A Helical Minibinder Against a Bacterial Tetratricopeptide Repeat Protein

The starting design was a 72-residue minibinder that laid two helices against a bacterial tetratricopeptide repeat protein.

Target sequence: MSSNEDAIMHLNWARQAEKEGNFFGARMEYLKCVESWKHAGNEFELEKATKEYEAFVRRDPIFEKLLSALLPIIQANPGILQSDIAKRAESMDWATLYSYNRPIAREDIYYALCFTDKFGRITRTKKGRSYELRIAG

Starting binder sequence: MKKELKALKKYYKRDMVMFNRSEKEIIEMLKNPDNSTNKSYDEELEELKMFYSFLKSELKEIKKEIKELEKQ

Here is the predicted structure of the unmutated complex.
Amino acid sequence: MSSNEDAIMHLNWARQAEKEGNFFGARMEYLKCVESWKHAGNEFELEKATKEYEAFVRRDPIFEKLLSALLPIIQANPGILQSDIAKRAESMDWATLYSYNRPIAREDIYYALCFTDKFGRITRTKKGRSYELRIAG
Amino acid sequence: MKKELKALKKYYKRDMVMFNRSEKEIIEMLKNPDNSTNKSYDEELEELKMFYSFLKSELKEIKKEIKELEKQ
Repeated sequence: MSSNEDAIMHLNWARQAEKEGNFFGARMEYLKCVESWKHAGNEFELEKATKEYEAFVRRDPIFEKLLSALLPIIQANPGILQSDIAKRAESMDWATLYSYNRPIAREDIYYALCFTDKFGRITRTKKGRSYELRIAG
Repeated sequence: MKKELKALKKYYKRDMVMFNRSEKEIIEMLKNPDNSTNKSYDEELEELKMFYSFLKSELKEIKKEIKELEKQ
């Protein structure tokens, strides 16, 4: 019961944050909406919220910027481990990607790779505790 | 000022509930691994770990902001 109210509240906050240009705040609130519907056990609303979150990811400026930086690395290094790309990201100049007013964190790299896989632009094949990354197709 | 601090503390508590819940869910999934090559299990665990990491980072920043506001 309170999880249903939480989910609706988070969705409203996500949409408002996005209108205000607070894309990191929007990302977090969309994710909290999804988690609230999952906790409520409402599969229909969970699917709707998940699709809305995925639609937001496509609009998120940081996703596009991270993707632009990461795809060429994967193209040049088919089979690169997800952990190795995260290590390479430590040596990159991310100063131009402070659109969130935050430094880029490892979680942002995983966010970009997870959804690029979900959107069919790369494939991730599990290898031990990591994933091998390849351009799809 | 006081209303802003109160709202931020309420938001912090809500995030803490979600953080603790996601931690318990991760622990439960690790205790009951899906031994198949089920991509859905691996994807759910990865997403949950990512959510947990985001909450951990956010809670740290909110706690700093609360402390700064309390000094005023």

The structures and binding effects described here all came from computation, and none was measured.

On the binder's first helix, Met18 rested against the target's His10 and Lys32, and Asp15 formed a salt bridge with that lysine. On the second, Met50 met the target's Tyr110, Tyr111 and Cys114, while Phe51 and Phe54 lay along its Arg27, Met28, Leu31, Lys32, Glu35 and Glu107. Binder Glu46 and Glu47 paired with the target's Arg124 and Lys118.

In the first trial, the E47I variant's predicted hold on the target was essentially unchanged. Glu47 gave up its salt bridge with target Lys118, and the isoleucine settled against Cys114. Nonpolar contact apparently made up for the charge pair, and the starting design was retained.

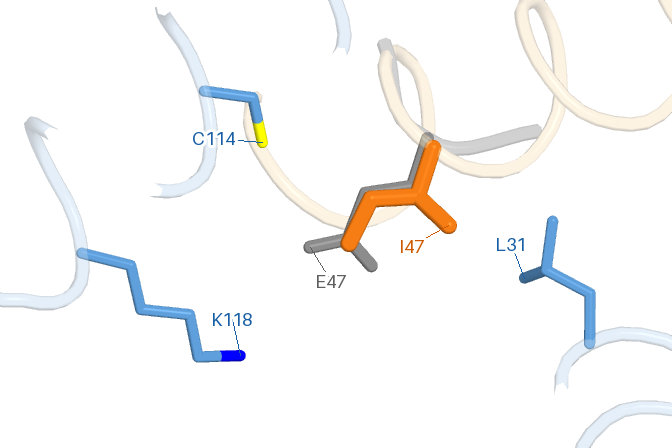
E47I near target Leu31, Cys114 and Lys118, with the old side chain gray, the new one orange and target residues blue. Each close-up shows one of several predicted models, with close polar atoms joined by dashes; the description keeps to bonds found in a majority of the models.

R21L/K39R was expected to leave the binder far less able to bind. Arg21 had leaned on target His39, and Lys39 had only grazed Asp117 and Arg124. The variant could not be placed reliably, so neither mutation could be singled out.

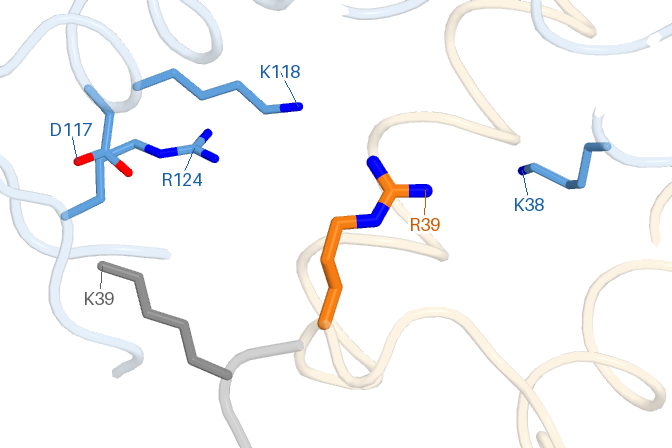
K39R, overlaid on the earlier pose, near target Lys38, Asp117, Lys118 and Arg124.

M18F was predicted to tighten binding. The phenylalanine kept methionine's contacts with target His10 and Lys32 and also reached Glu35, plausibly because a flat ring covered more of the nonpolar stems of these side chains. Elsewhere, binder Glu47, Phe51 and Phe54 gained contacts with Cys114, Met28 and Asp108, respectively. This became the best design so far.

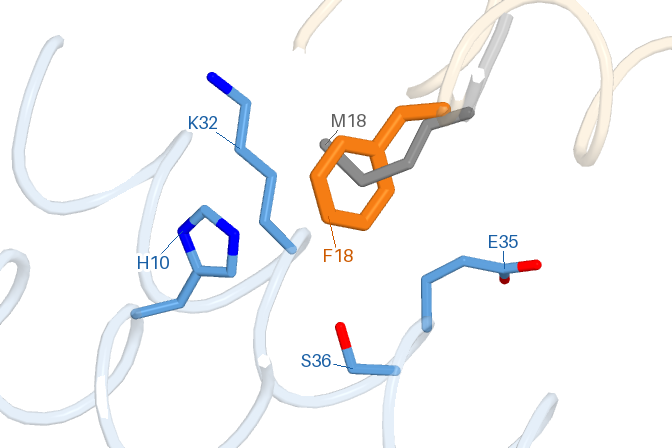
M18F beside target His10, Lys32, Glu35 and Ser36.

In the F51A variant, the computed hold was far weaker. Phe51 had spanned the target's Met28, Leu31, Lys32 and Glu35, and with alanine no dependable binding arrangement emerged. A methyl group presumably left too much of this central patch uncovered.

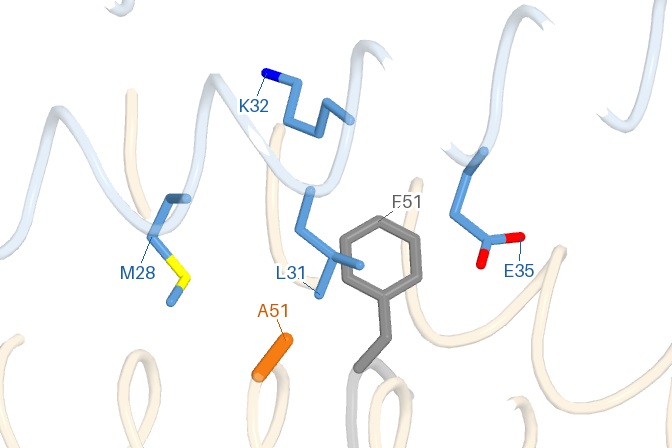
F51A facing target Met28, Leu31, Lys32 and Glu35.

E43A/F54N was expected to leave the binder much less able to bind, and its position on the target became uncertain. Glu43 had sat near the like-charged target Asp117, while Phe54 had touched Phe24, Arg27, Met28, Glu107 and Asp108. Trading that broad ring for a small amide was the likelier cause, although the mutations were not separated.

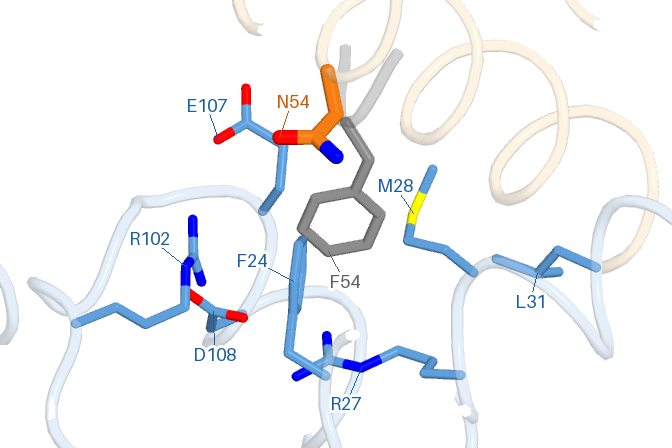
F54N, overlaid on the earlier pose, among target residues including Phe24, Arg27, Met28 and Glu107.

According to the model, D42E left the binder binding less tightly. Asp42 had only brushed target Lys126 and Tyr131, whereas the longer glutamate formed a salt bridge with Lys126. However, binder Phe51 lost contact with Met28, and Phe54 with Asp108. The gain at the edge may have come at the expense of the central fit.

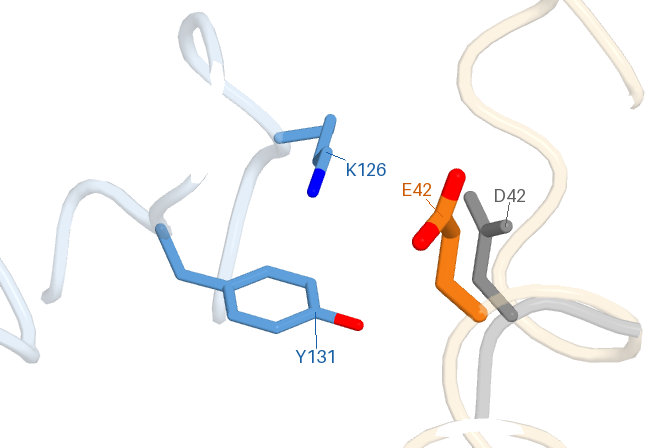
D42E near target Lys126 and Tyr131.

In the R14F variant, the predicted hold was far weaker. Arg14 had formed a salt bridge with target Asp6 and lain against Met9. A rigid, uncharged ring could not reproduce that pairing, which may be why no trustworthy placement was found.

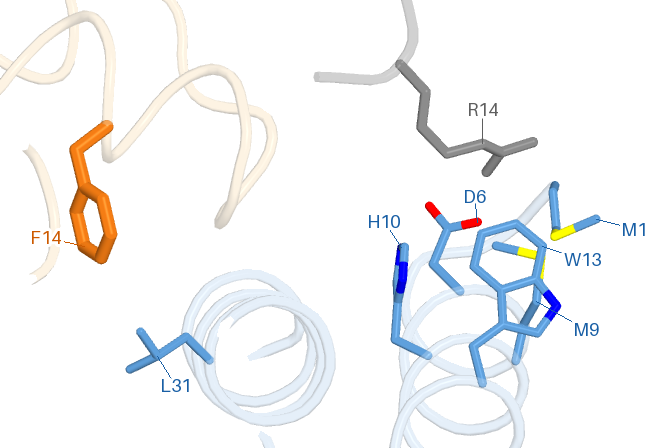
R14F, overlaid on the earlier pose, near target residues including Asp6, Met9, His10 and Trp13.

E47A was expected to leave the binder far less able to bind. Glu47 had by now both touched target Cys114 and paired with Lys118, and the alanine variant had no well-defined position. Since isoleucine had been tolerated in the starting design, the site seemed to need enough side chain to reach the target, whether charged or not.

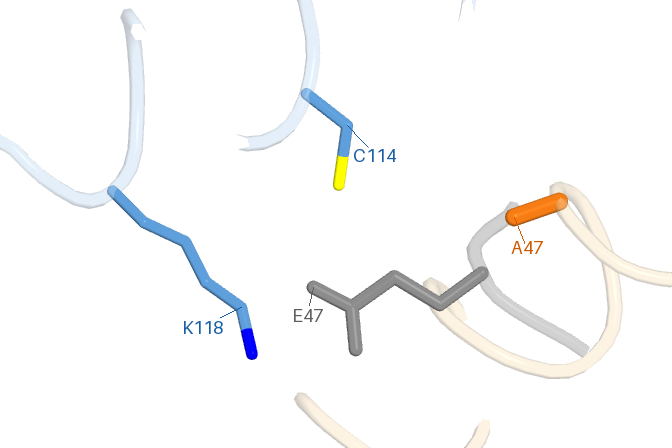
E47A beside target Cys114 and Lys118.

E58M loosened binding in the predictions. Methionine exchanged the salt bridge between Glu58 and target Lys32 for contacts with Phe24 and Met28, and binder Phe54 lost its contact with Asp108. The added nonpolar contact apparently did not repay these losses, and M18F remained the only mutation carried forward.

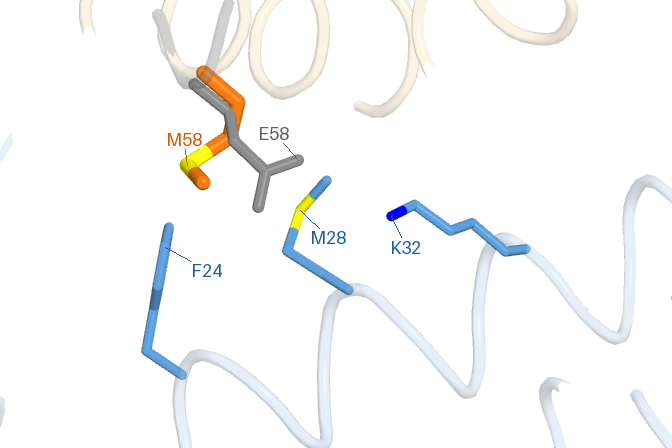
E58M near target Phe24, Met28 and Lys32.

In the Y11E/E43Q variant, the modelled hold was stronger. Tyr11 had touched target Trp13 and hydrogen-bonded to Glu29 and Lys32, but the glutamate made no lasting contact. Gln43 removed a negative charge beside target Asp117 and only skimmed the surface. Binder Arg14 moved from Met9 to Trp13, Glu46 reached Cys114, and Lys39 lost a hydrogen bond to the backbone of Arg124. Relief of repulsion was a plausible explanation, but neither mutation was tried alone. Both entered the best design so far.

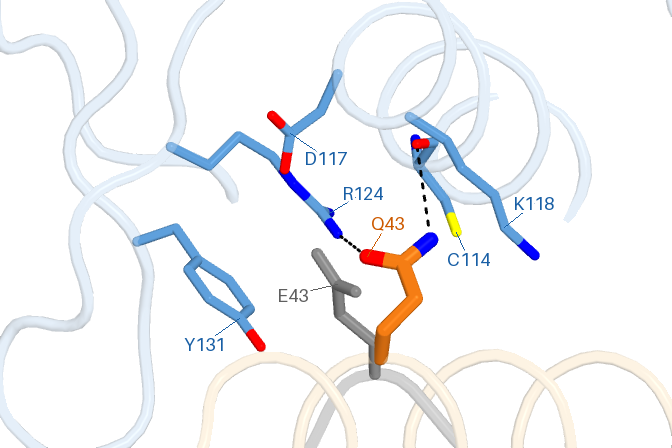
E43Q near target Cys114, Asp117, Lys118, Arg124 and Tyr131.

D42S was expected to leave the binder about as able to bind. In the updated design Asp42 had paired with target Lys126, and serine lost that contact, while binder Glu44 gained a salt bridge with Lys38. The pairing with Lys126 seemed dispensable, and the mutation was not kept.

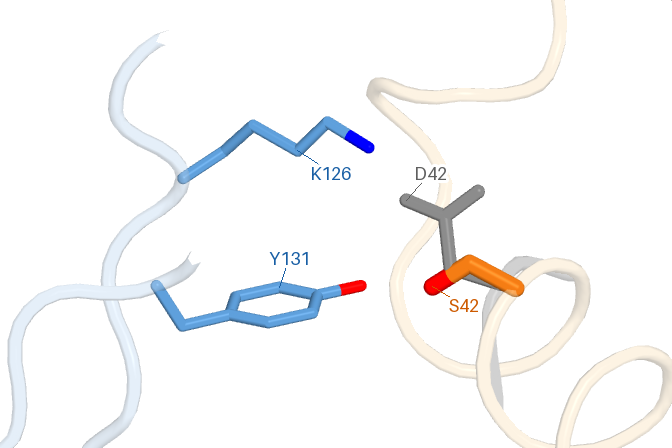
D42S near target Lys126 and Tyr131.

With E25Y/E58R, predicted binding was about as tight as before. Glu25 had paired with target Lys38 while lying near the like-charged Glu35, and tyrosine rested against both. Glu58 by then only grazed Phe24, so little may have been lost when arginine found no stable partner. Binder Arg21 and Glu44 gained salt bridges with Glu35 and Lys38, respectively, but Phe54 lost contact with Glu107. Neither mutation was adopted.

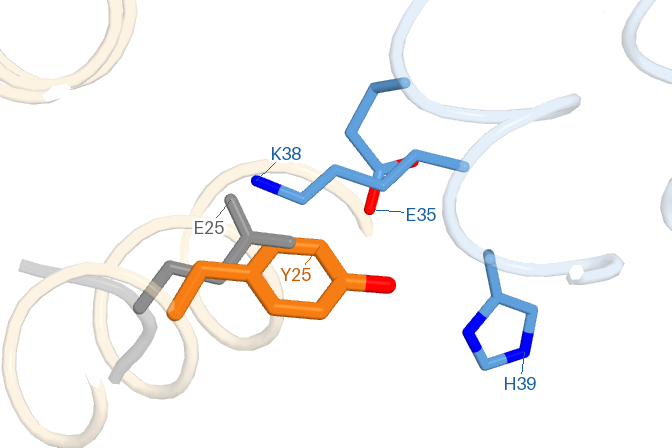
E25Y beside target Glu35, Lys38 and His39.

In the E25Q variant, the computed hold was also about the same. Glutamine replaced the repulsion from target Glu35 with a hydrogen bond but surrendered the salt bridge to Lys38. The effects probably offset each other, and Glu25 stayed.

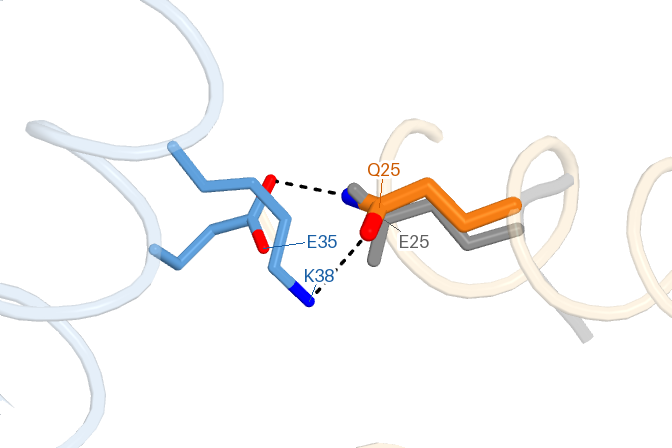
E25Q beside target Glu35 and Lys38.

D42N was expected to leave the binder roughly as able to bind, and was set aside. The neutral amide lost the salt bridge and made only glancing contact with target Lys126 and Tyr131, while binder Gln43 came against Lys118. Together with the serine and glutamate results, this suggested that charge pairing at position 42 offered little.

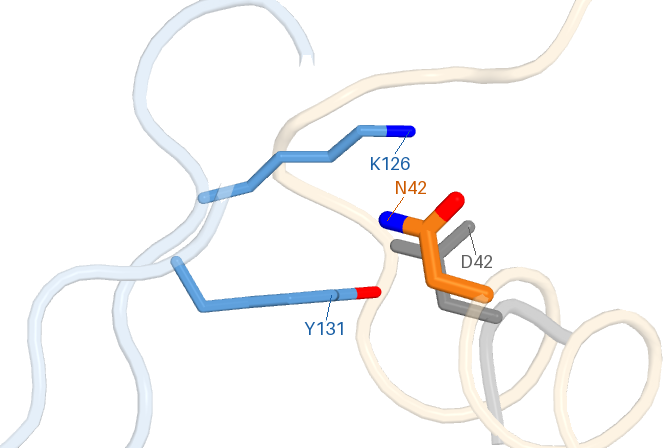
D42N near target Lys126 and Tyr131.

R14I/F18W was predicted to leave the binder binding far less tightly. Isoleucine lost the contact of Arg14 with target Trp13. Tryptophan kept the contacts of Phe18 and added Ser36, while binder Glu25 and Glu61 reached His39 and Arg102, respectively. These gains did not explain the decline. Losing arginine was a reasonable suspect, given R14F, but the larger ring could also have contributed.

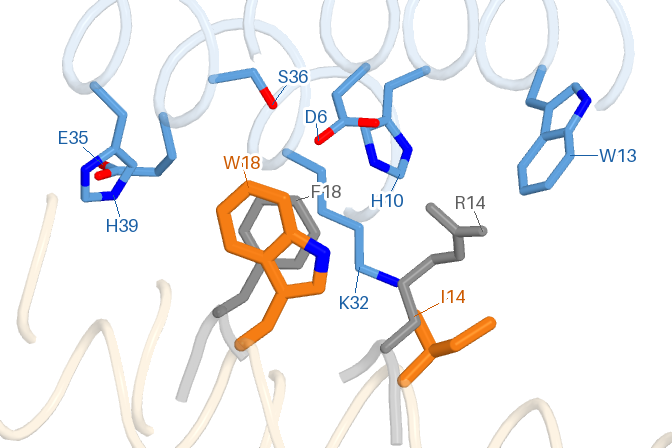
R14I/F18W near target residues including Asp6, His10, Trp13, Lys32 and Ser36.

In the M50L variant, the predicted hold was stronger. Leucine touched the same target residues as methionine, namely Tyr110, Tyr111 and Cys114. Its branched, less flexible side chain may have fitted this hydrophobic patch more snugly. Binder Gln43 also gained contact with Lys118, and Ser57 a hydrogen bond to Glu107. M50L joined the best design so far.

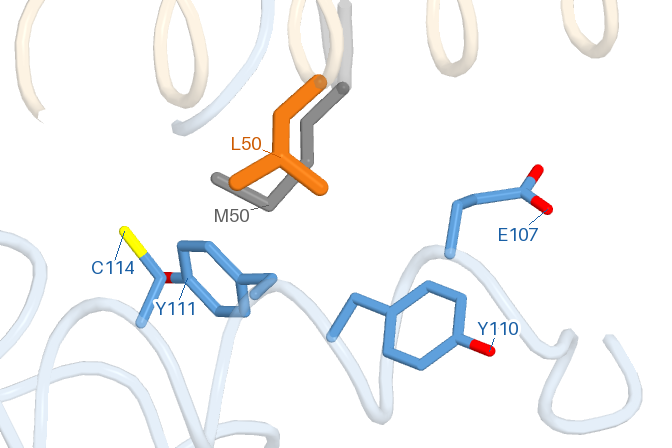
M50L against target Glu107, Tyr110, Tyr111 and Cys114.

L30E/I62T was expected to leave the binder about as able to bind. Neither position made sustained contact with the target before or after, consistent with the neutral result, although binder Ser57 lost its hydrogen bond to Glu107. The pair was not kept.

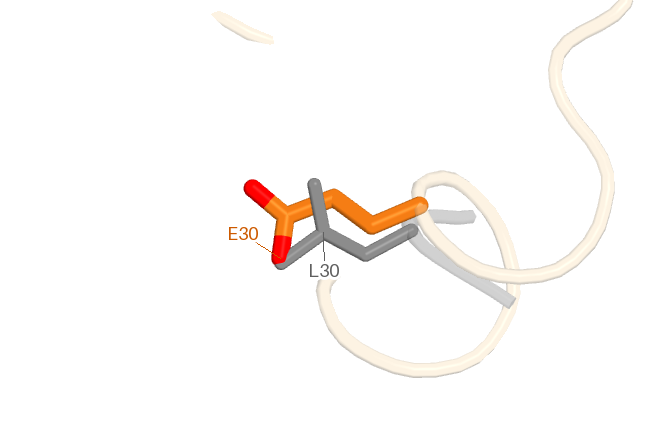
L30E, with no target residue close enough to be drawn.

The best design overall was Y11E/M18F/E43Q/M50L. It was predicted to bind far better than the starting design, and its interface was modelled with confidence.

Final binder sequence: MKKELKALKKEYKRDMVFFNRSEKEIIEMLKNPDNSTNKSYDQELEELKLFYSFLKSELKEIKKEIKELEKQ

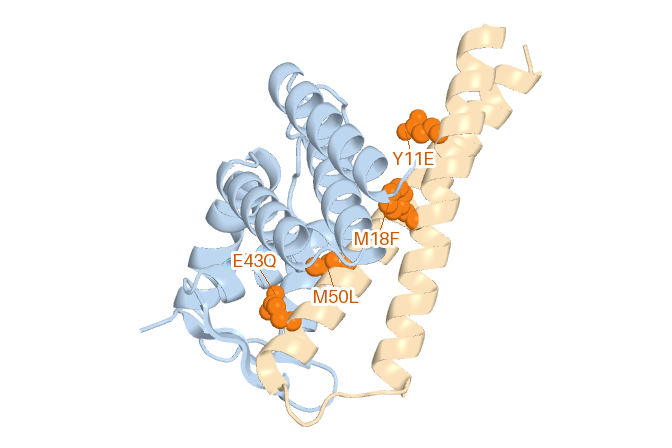
The final complex, with the target pale blue, the binder pale orange and the side chains that differ from the start as orange spheres.

The predictions favored a binder with a well-fitted hydrophobic center. Phenylalanine suited position 18, against the target's His10, Lys32 and Glu35, and leucine suited position 50, against Tyr110, Tyr111 and Cys114. Binder Phe51 and Phe54 covered the surface around Met28 and Leu31, and the results argued for keeping both large, most directly for Phe51. Position 47 called for a substantial side chain near target Cys114 and Lys118, with glutamate or isoleucine acceptable.

Around this center, the final design kept salt bridges from binder Asp15, Glu46 and Glu47 to the target's Lys32, Arg124 and Lys118. The predictions favored retaining Arg14, although its contacts varied, and more tentatively a neutral glutamine at position 43 near target Asp117. Binder positions 25, 30, 42 and 62 tolerated some changes without benefit. The changes to avoid were alanine at 47 or 51, hydrophobic replacements for Arg14, glutamate at 42, methionine at 58 and the R21L/K39R pair. New peripheral contacts did not improve predicted binding when they came with losses at the center.